User: A phenylalanine on a strand, among loops bearing glutamates, marks this site on an ABC transporter substrate-binding protein from Rhodobacterales.

The target sequence is MTVSITRRALLGHGAALALVIGAAPRAMAQDLATSRALVDRLVAEVNAVIASGAAENAMIGQFAQIFQAYADAPTIARYSLGADARAATPDQLARYTQAFSNYVARKYGSRFREFIGGDIVVEDARAVPNGVEVQTTAVFVNEAPFRVDFWVSTATGSPKFFNIIIEGVNMLLSERTEVQAMLDQRGGDLERLIADLSRM

The starting minibinder is MEVDREELVDAFEELPEVFGGRSIWIYLFERIVKELLFATDKEEREEVLKEFKQFAKRFSKKSKNEEAKKLLEKLLEFAEEIKDQ

The predicted pose of the binder on its target:
Amino acid sequence: MTVSITRRALLGHGAALALVIGAAPRAMAQDLATSRALVDRLVAEVNAVIASGAAENAMIGQFAQIFQAYADAPTIARYSLGADARAATPDQLARYTQAFSNYVARKYGSRFREFIGGDIVVEDARAVPNGVEVQTTAVFVNEAPFRVDFWVSTATGSPKFFNIIIEGVNMLLSERTEVQAMLDQRGGDLERLIADLSRM
Amino acid sequence: MEVDREELVDAFEELPEVFGGRSIWIYLFERIVKELLFATDKEEREEVLKEFKQFAKRFSKKSKNEEAKKLLEKLLEFAEEIKDQ
Repeated sequence: MTVSITRRALLGHGAALALVIGAAPRAMAQDLATSRALVDRLVAEVNAVIASGAAENAMIGQFAQIFQAYADAPTIARYSLGADARAATPDQLARYTQAFSNYVARKYGSRFREFIGGDIVVEDARAVPNGVEVQTTAVFVNEAPFRVDFWVSTATGSPKFFNIIIEGVNMLLSERTEVQAMLDQRGGDLERLIADLSRM
Repeated sequence: MEVDREELVDAFEELPEVFGGRSIWIYLFERIVKELLFATDKEEREEVLKEFKQFAKRFSKKSKNEEAKKLLEKLLEFAEEIKDQ
């Protein structure tokens, strides 16, 4: 843009610039609101499960359904396999994703019975390079409050979380490390891992 | 020098006693220690150690349990030895 542009050129340039500026802030605001709404619903369902006082197996099943509904489970599961995911067939990845999702629900769901009577409160949301971080605080009986941050993306066509950060601990990375160890113990045999995850 | 995994396990088993039972901090600590033990190369161990140090800093800021802080310091020393493997 030159200093000597005409009044018409300036008006046209200014209108185009205003349109670009106006569109970007609105799109960002929608992403934050959509991601916040996802986590609001997720937290409401988790709080309802915790408040129900359900038996452990029922609670684990409800967490498994929540994980499938709110998480980008295929992406999370594939990430946990690391490089071995490239050798897996689509059928193997689908069966692994199901087994992994149920395993994660059993592992974390069994822990959450310790926190019956607690609550999770959604605090804020902010943009991050790969999506939106939705910040929550978990307030449970006999625990100091702790931070749980959900990383949300719309890459699948709708908002889904793809990572959870608990007090700064990256849970996606943690699961990948554990899965890689389990796969190594099985000689890289994905079918063996799928079968064993189903029994864990 | 090889990392003494039995000393790490012993220190890890003291966590429930020090915290007076189960808590989210014990769970997160268990996760980080497992990540450190399962790390496959030096660069990965350095990343996990960095995470461990930041976790320990957050814990020390929030906790008044001096026994837990001492145990955490001991485990950080072992983690430094693992990094050098």

How should I read each round?

Model: All structures and outcomes here are computed predictions, and none is a laboratory measurement. Each round mutates the reference, meaning the best design so far, and is compared with it. The binder has 85 residues, and every target residue discussed is numbered above 100. The starting design has no reliable placement on the target.

User: What do R31S in binder helix 2 and R58S in helix 3 do?

Model: The pair scores above the start and becomes the reference. The binder now settles into place, with S58 hydrogen-bonding to target E167 and S31 grazing V169, M171 and S174. Removing long arginines may relieve crowding, though neither mutation is tested alone.

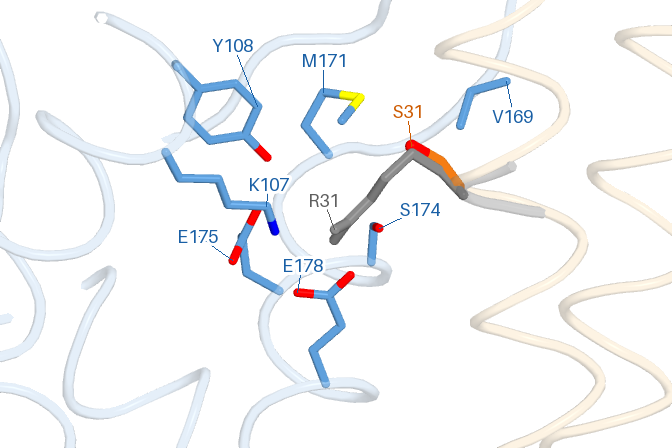
R31S near target V169, M171 and S174, with the old side chain gray, the new one orange and target residues blue. The close-ups each come from a single predicted structure, whose polar contacts are dashed; the text follows the consensus of the predictions, so the two can differ.

User: What about W25S with Y27M, both in helix 2?

Model: Predicted affinity falls, so the reference stays. Binder W25 rests against target E167, while Y27 hydrogen-bonds to Y108 and lies against Y108, R111 and M171. With both rings replaced, the binder's position becomes uncertain, and either change could be responsible.

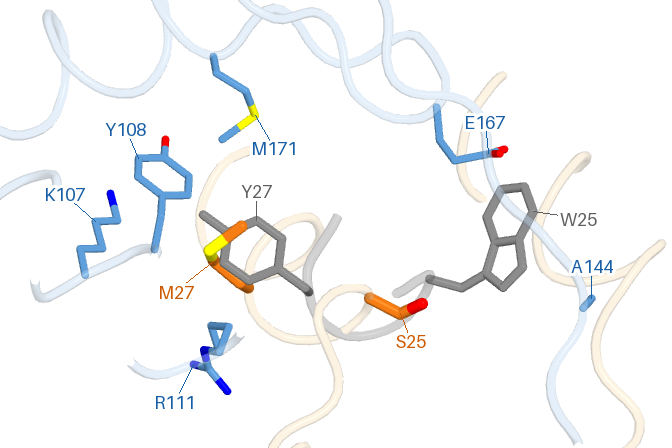
Y27M and W25S beside target Y108, R111, E167 and M171.

User: And W25R with K62H?

Model: This is predicted to be severely damaging. In the reference, target E167 meets both W25 and, through a salt bridge, K62 in helix 3. The variant has no dependable pose, perhaps because both partners of that glutamate change at once.

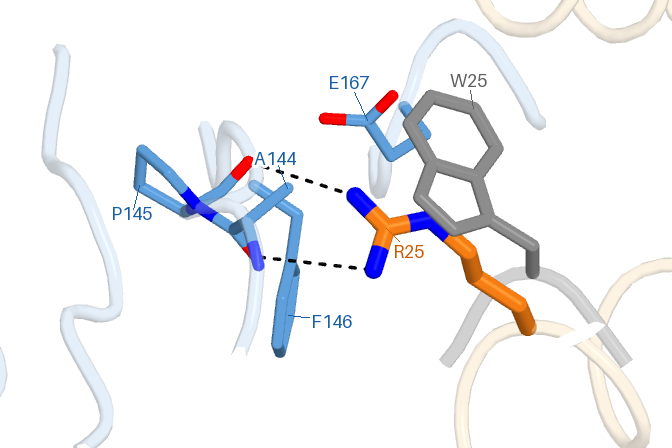
W25R beside target A144, P145, F146 and E167.

User: How do I24M, E35M and E51Q fare?

Model: Predicted affinity rises, and all three are kept. In helix 2, M24 adds target F115 to the existing F146 contact, and M35 trades a hydrogen bond to the S174 backbone for wider packing across L173, S174 and T177. In helix 3, Q51 retains the bond to the N170 backbone but leaves V169. Binder W25 also gains F146. Broader nonpolar contact plausibly helps.

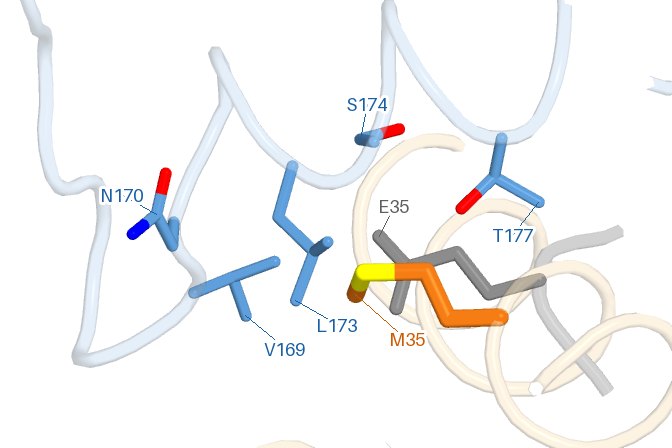
E35M beside target L173, S174 and T177.

User: What happens with W25S and S31K?

Model: They score above the reference and are carried forward. S25 gives up packing against F146 and E167 for backbone and side-chain hydrogen bonds to target E143. K31 keeps serine's bond to S174, lies along Y108 and M171, and forms salt bridges with E175 and E178. These gains appear to outweigh the nearby positive charge of K107 and the loss of binder K34's bridge to E178.

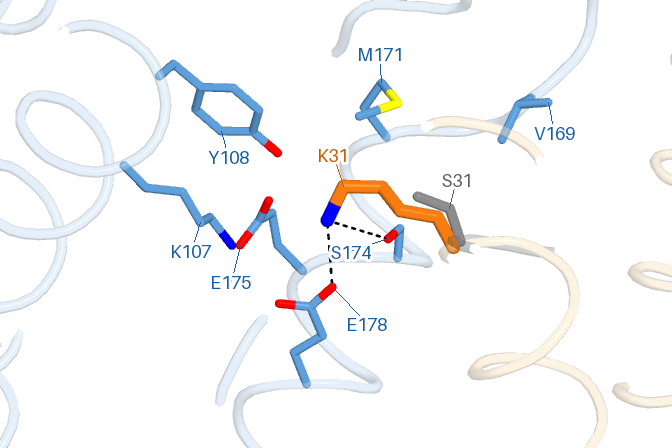
S31K among target K107, Y108, M171, S174, E175 and E178.

User: What about M35L with E44K?

Model: The pair scores below the reference. L35 still meets S174 and T177 but loses L173, while position 44 in helix 3 only skims the target with either charge. Binder M24 also loses I166, and Y27 loses F115. Leucine's shorter reach may matter, but the charge reversal could too.

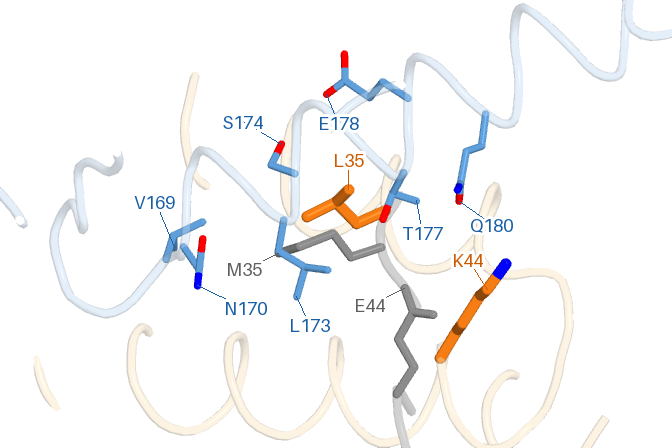
M35L and E44K near target L173, S174, T177 and Q180.

User: And K31F with K34R?

Model: Predicted affinity falls sharply. The reference has K31 paired with E175 and E178, and K34 leaning on E178; the variant cannot be placed reliably. Phenylalanine cannot form salt bridges, which makes it the likelier cause, although K34R is not cleared.

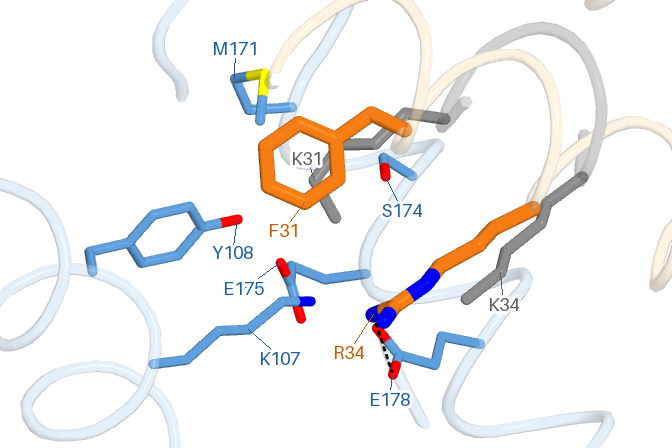
K31F and K34R near target Y108, E175 and E178.

User: What does Q54V do by itself?

Model: It is predicted to be advantageous and joins the reference. Both side chains at this helix 3 position sit against target G168, so the contacts do not explain the gain. A compact nonpolar group may suit the backbone that glycine leaves exposed.

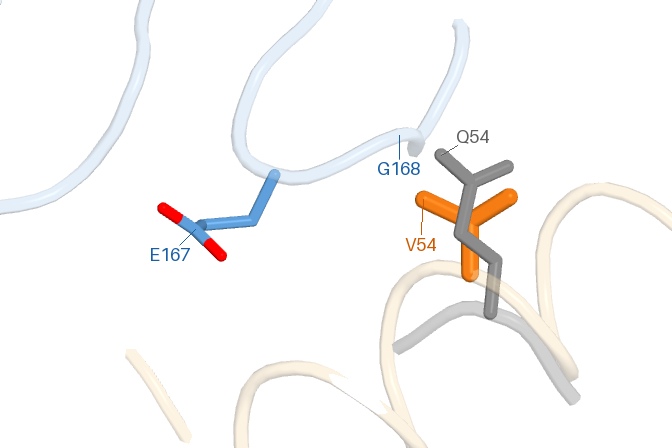
Q54V beside target E167 and G168.

User: How about M24Y with Q51T?

Model: That design scores far below the reference. Y24 retains F115, F146 and I166 but loses F140 and the backbone hydrogen bond to E143. T51 bonds to the backbone of G168 instead of N170 and touches V169. Two parts of the interface change together, so the blame cannot be divided.

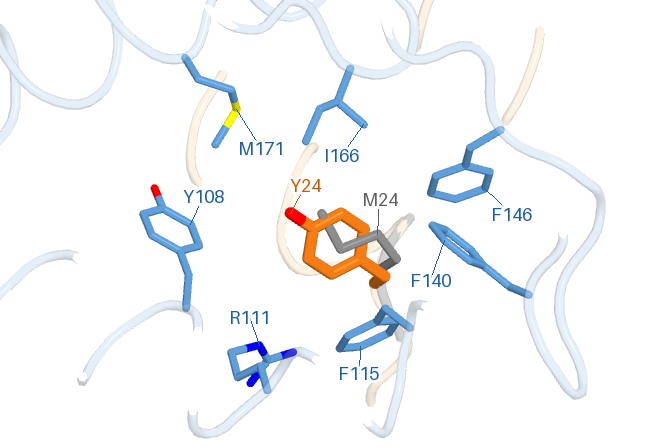
M24Y among target F115, F140, F146 and I166.

User: And Q51Y alone?

Model: Predicted affinity falls. Tyrosine keeps the N170 backbone bond but lies against V169 instead of G168 and N170. Elsewhere, binder S23 and S25 lose their hydrogen bonds to E143, even as E44 gains a salt bridge with R176. The larger ring may tilt the binder away from the E143 loop.

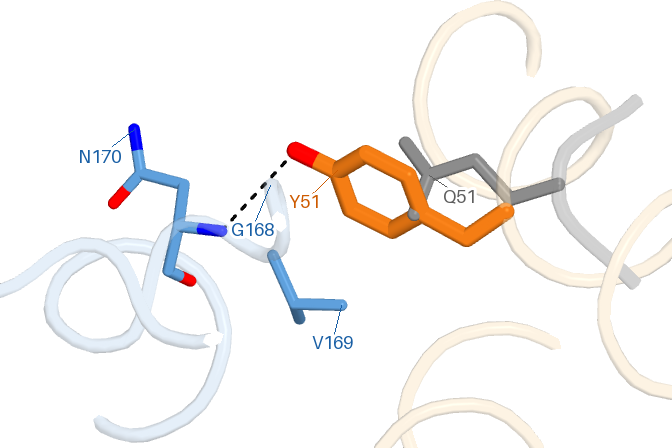
Q51Y near target G168, V169 and N170, with the old binder laid onto the new pose.

User: What comes of M24L and L28I?

Model: Together they are predicted to be damaging. L24 preserves most of methionine's contacts but loses I166, and I28, a turn along helix 2, loses F146. Binder V54 also leaves G168. All these side chains are nonpolar, suggesting that shape matters at this patch as well as hydrophobicity.

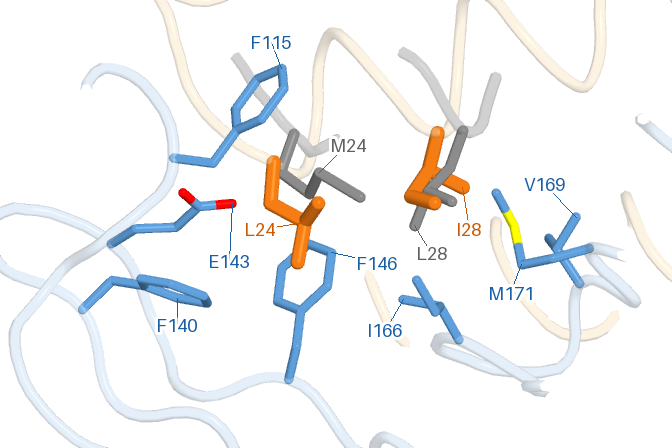
M24L and L28I among target F115, F140, F146, I166 and V169.

User: What if L28I comes with K62P?

Model: Predicted affinity falls steeply, and no trustworthy pose remains. In the reference, L28 nestles against F146, I166 and V169, while K62 touches A144, bonds to the P145 backbone and pairs with E167. Proline removes that charge and may distort helix 3, possibly compounding a poor isoleucine fit.

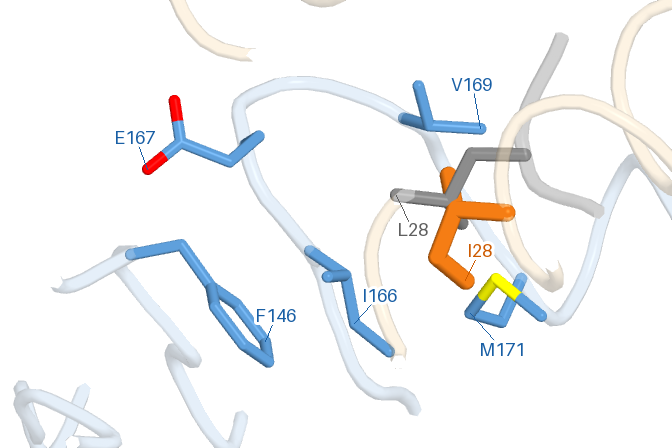
L28I beside target F146, I166 and V169.

User: What about D4L in helix 1 and F52M in helix 3?

Model: The result scores above the reference and replaces it. Neither position has a lasting target contact before or after. Binder K34 gains packing against E178 and M24 loses I166, which leaves the improvement without a clear explanation.

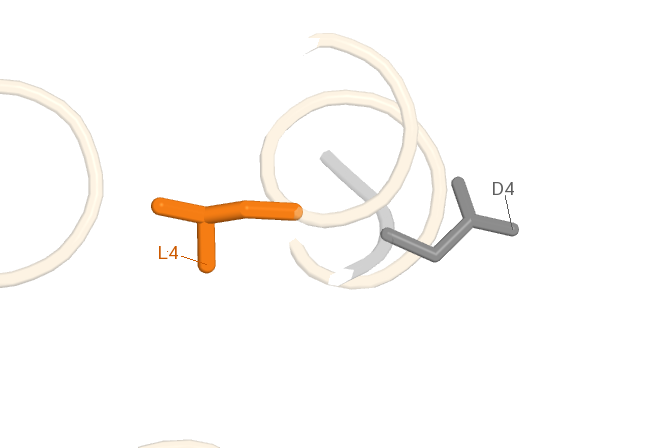
D4L, with the old binder laid onto the new pose and no target residue close enough to draw.

User: How do K34F, S58R and E66P turn out?

Model: They score below the reference. F34 spreads over T177, E178 and A181 but forfeits the E178 salt bridge. R58 replaces serine's hydrogen bond to E167 with a salt bridge, yet approaches positively charged R147. Position 66 in helix 4 stays off the interface. Binder F38 also loses T177 and A181, and S25 loses a bond to E143, so the new contacts may come at the expense of existing ones.

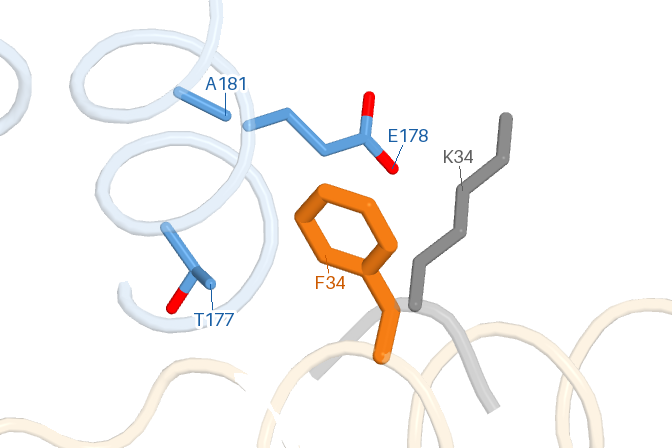
K34F beside target T177, E178 and A181.

User: And Y27M with D84N?

Model: This pair is predicted to be advantageous, and both are kept. M27 lies against Y108 and R111 as tyrosine does, position 84 in helix 4 makes no persistent contact, and binder M24 moves from F115 to E114. These contacts offer no obvious cause. Still, Y27M and W25S, damaging together earlier, now both belong to the reference, so context seems to matter.

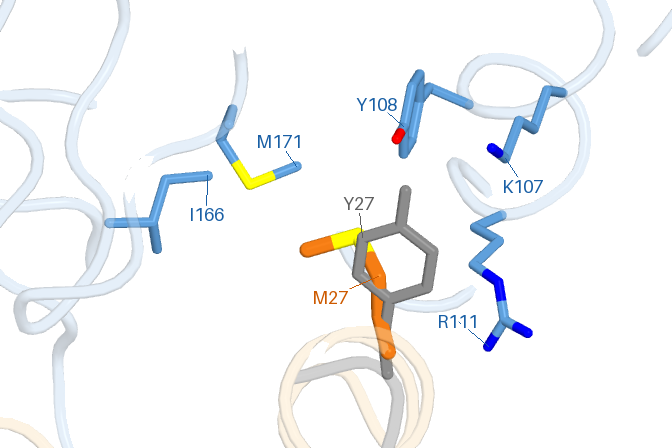
Y27M beside target Y108, R111 and M171.

User: What do R22L, E30A and E47F do?

Model: They score far below the reference. A30 in helix 2 loses the salt bridge to target R111, loop residue 22 remains at the fringe near E114, and F47 meets L173 as glutamate does. The binder shifts, losing K34's bridge to E178 and Q51's packing against N170. Lost charge pairing is a plausible cause, though no mutation is isolated.

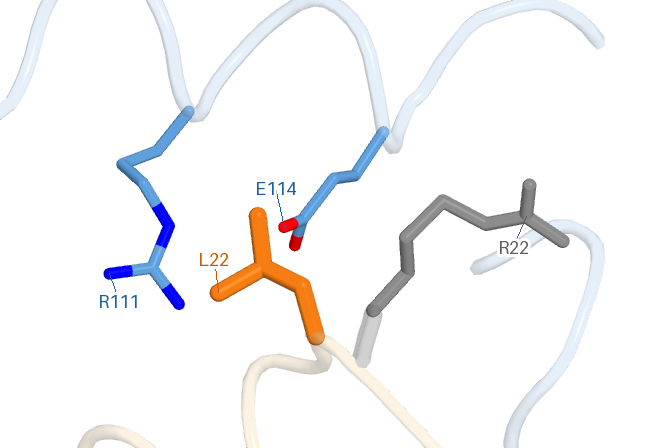
R22L near target R111 and E114.

User: What about L28F with M35F?

Model: The combination is predicted to be strongly damaging. F28 keeps F146 and I166 but loses E167 and V169, while F35 adds L173 and T177. Binder S25 loses its bonds to E143, and I32 leaves V169. The bulkier rings may keep helix 2 from seating closely.

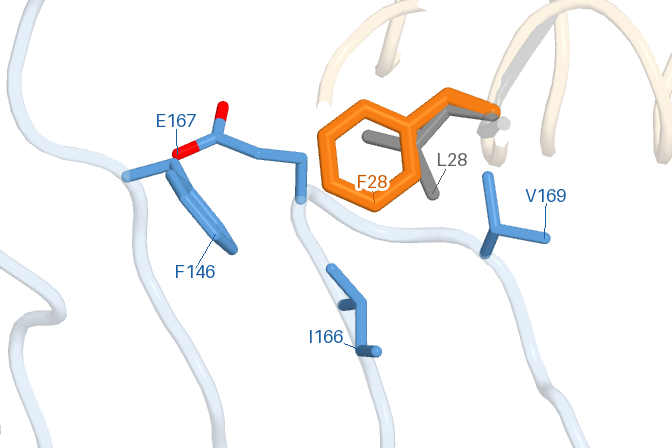
L28F among target F146, I166, E167 and V169.

User: Which design is best overall, and what does this target want?

Model: The best is the reference established by Y27M and D84N, which scores far above the start. It carries D4L, I24M, W25S, Y27M, R31K, E35M, E51Q, F52M, Q54V, R58S and D84N.

Its sequence is MEVLREELVDAFEELPEVFGGRSMSIMLFEKIVKMLLFATDKEEREEVLKQMKVFAKSFSKKSKNEEAKKLLEKLLEFAEEIKNQ

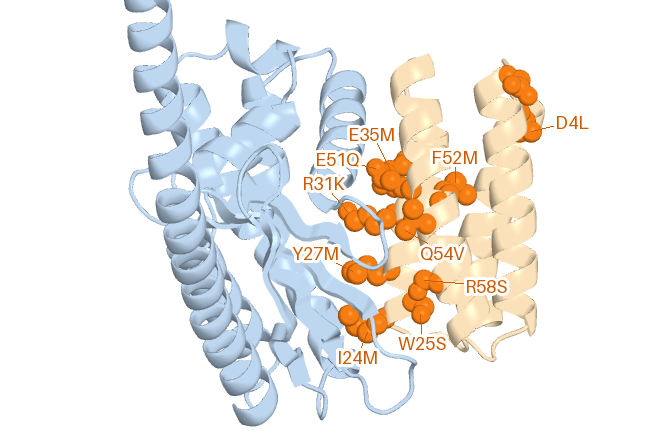
The final complex, with the target pale blue, the binder pale orange and side chains that differ from the start as orange spheres.

The predictions favor a helix 2 with medium-sized nonpolar side chains: M24 against target F140 and F146, M27 against Y108 and R111, L28 against F146, I166 and V169, and M35 against S174. Around these they favor matched polar groups, with S23 and S25 bonding to E143, acidic E30 facing R111, K31 reaching E175 and E178, and K34 pairing with E178.

On helix 3, they favor glutamine at 51 for the N170 backbone, compact valine at 54 over G168, and small polar S58 and positive K62 around E167.

They disfavor tyrosine at 51, along with combinations that put aromatic rings at 24, 28, 31, 34 or 35, isoleucine at 28, or remove the charges at 30, 31, 34 or 62. Only Q54V and Q51Y are tested singly, so the other preferences are inferences from grouped mutations and modelled contacts.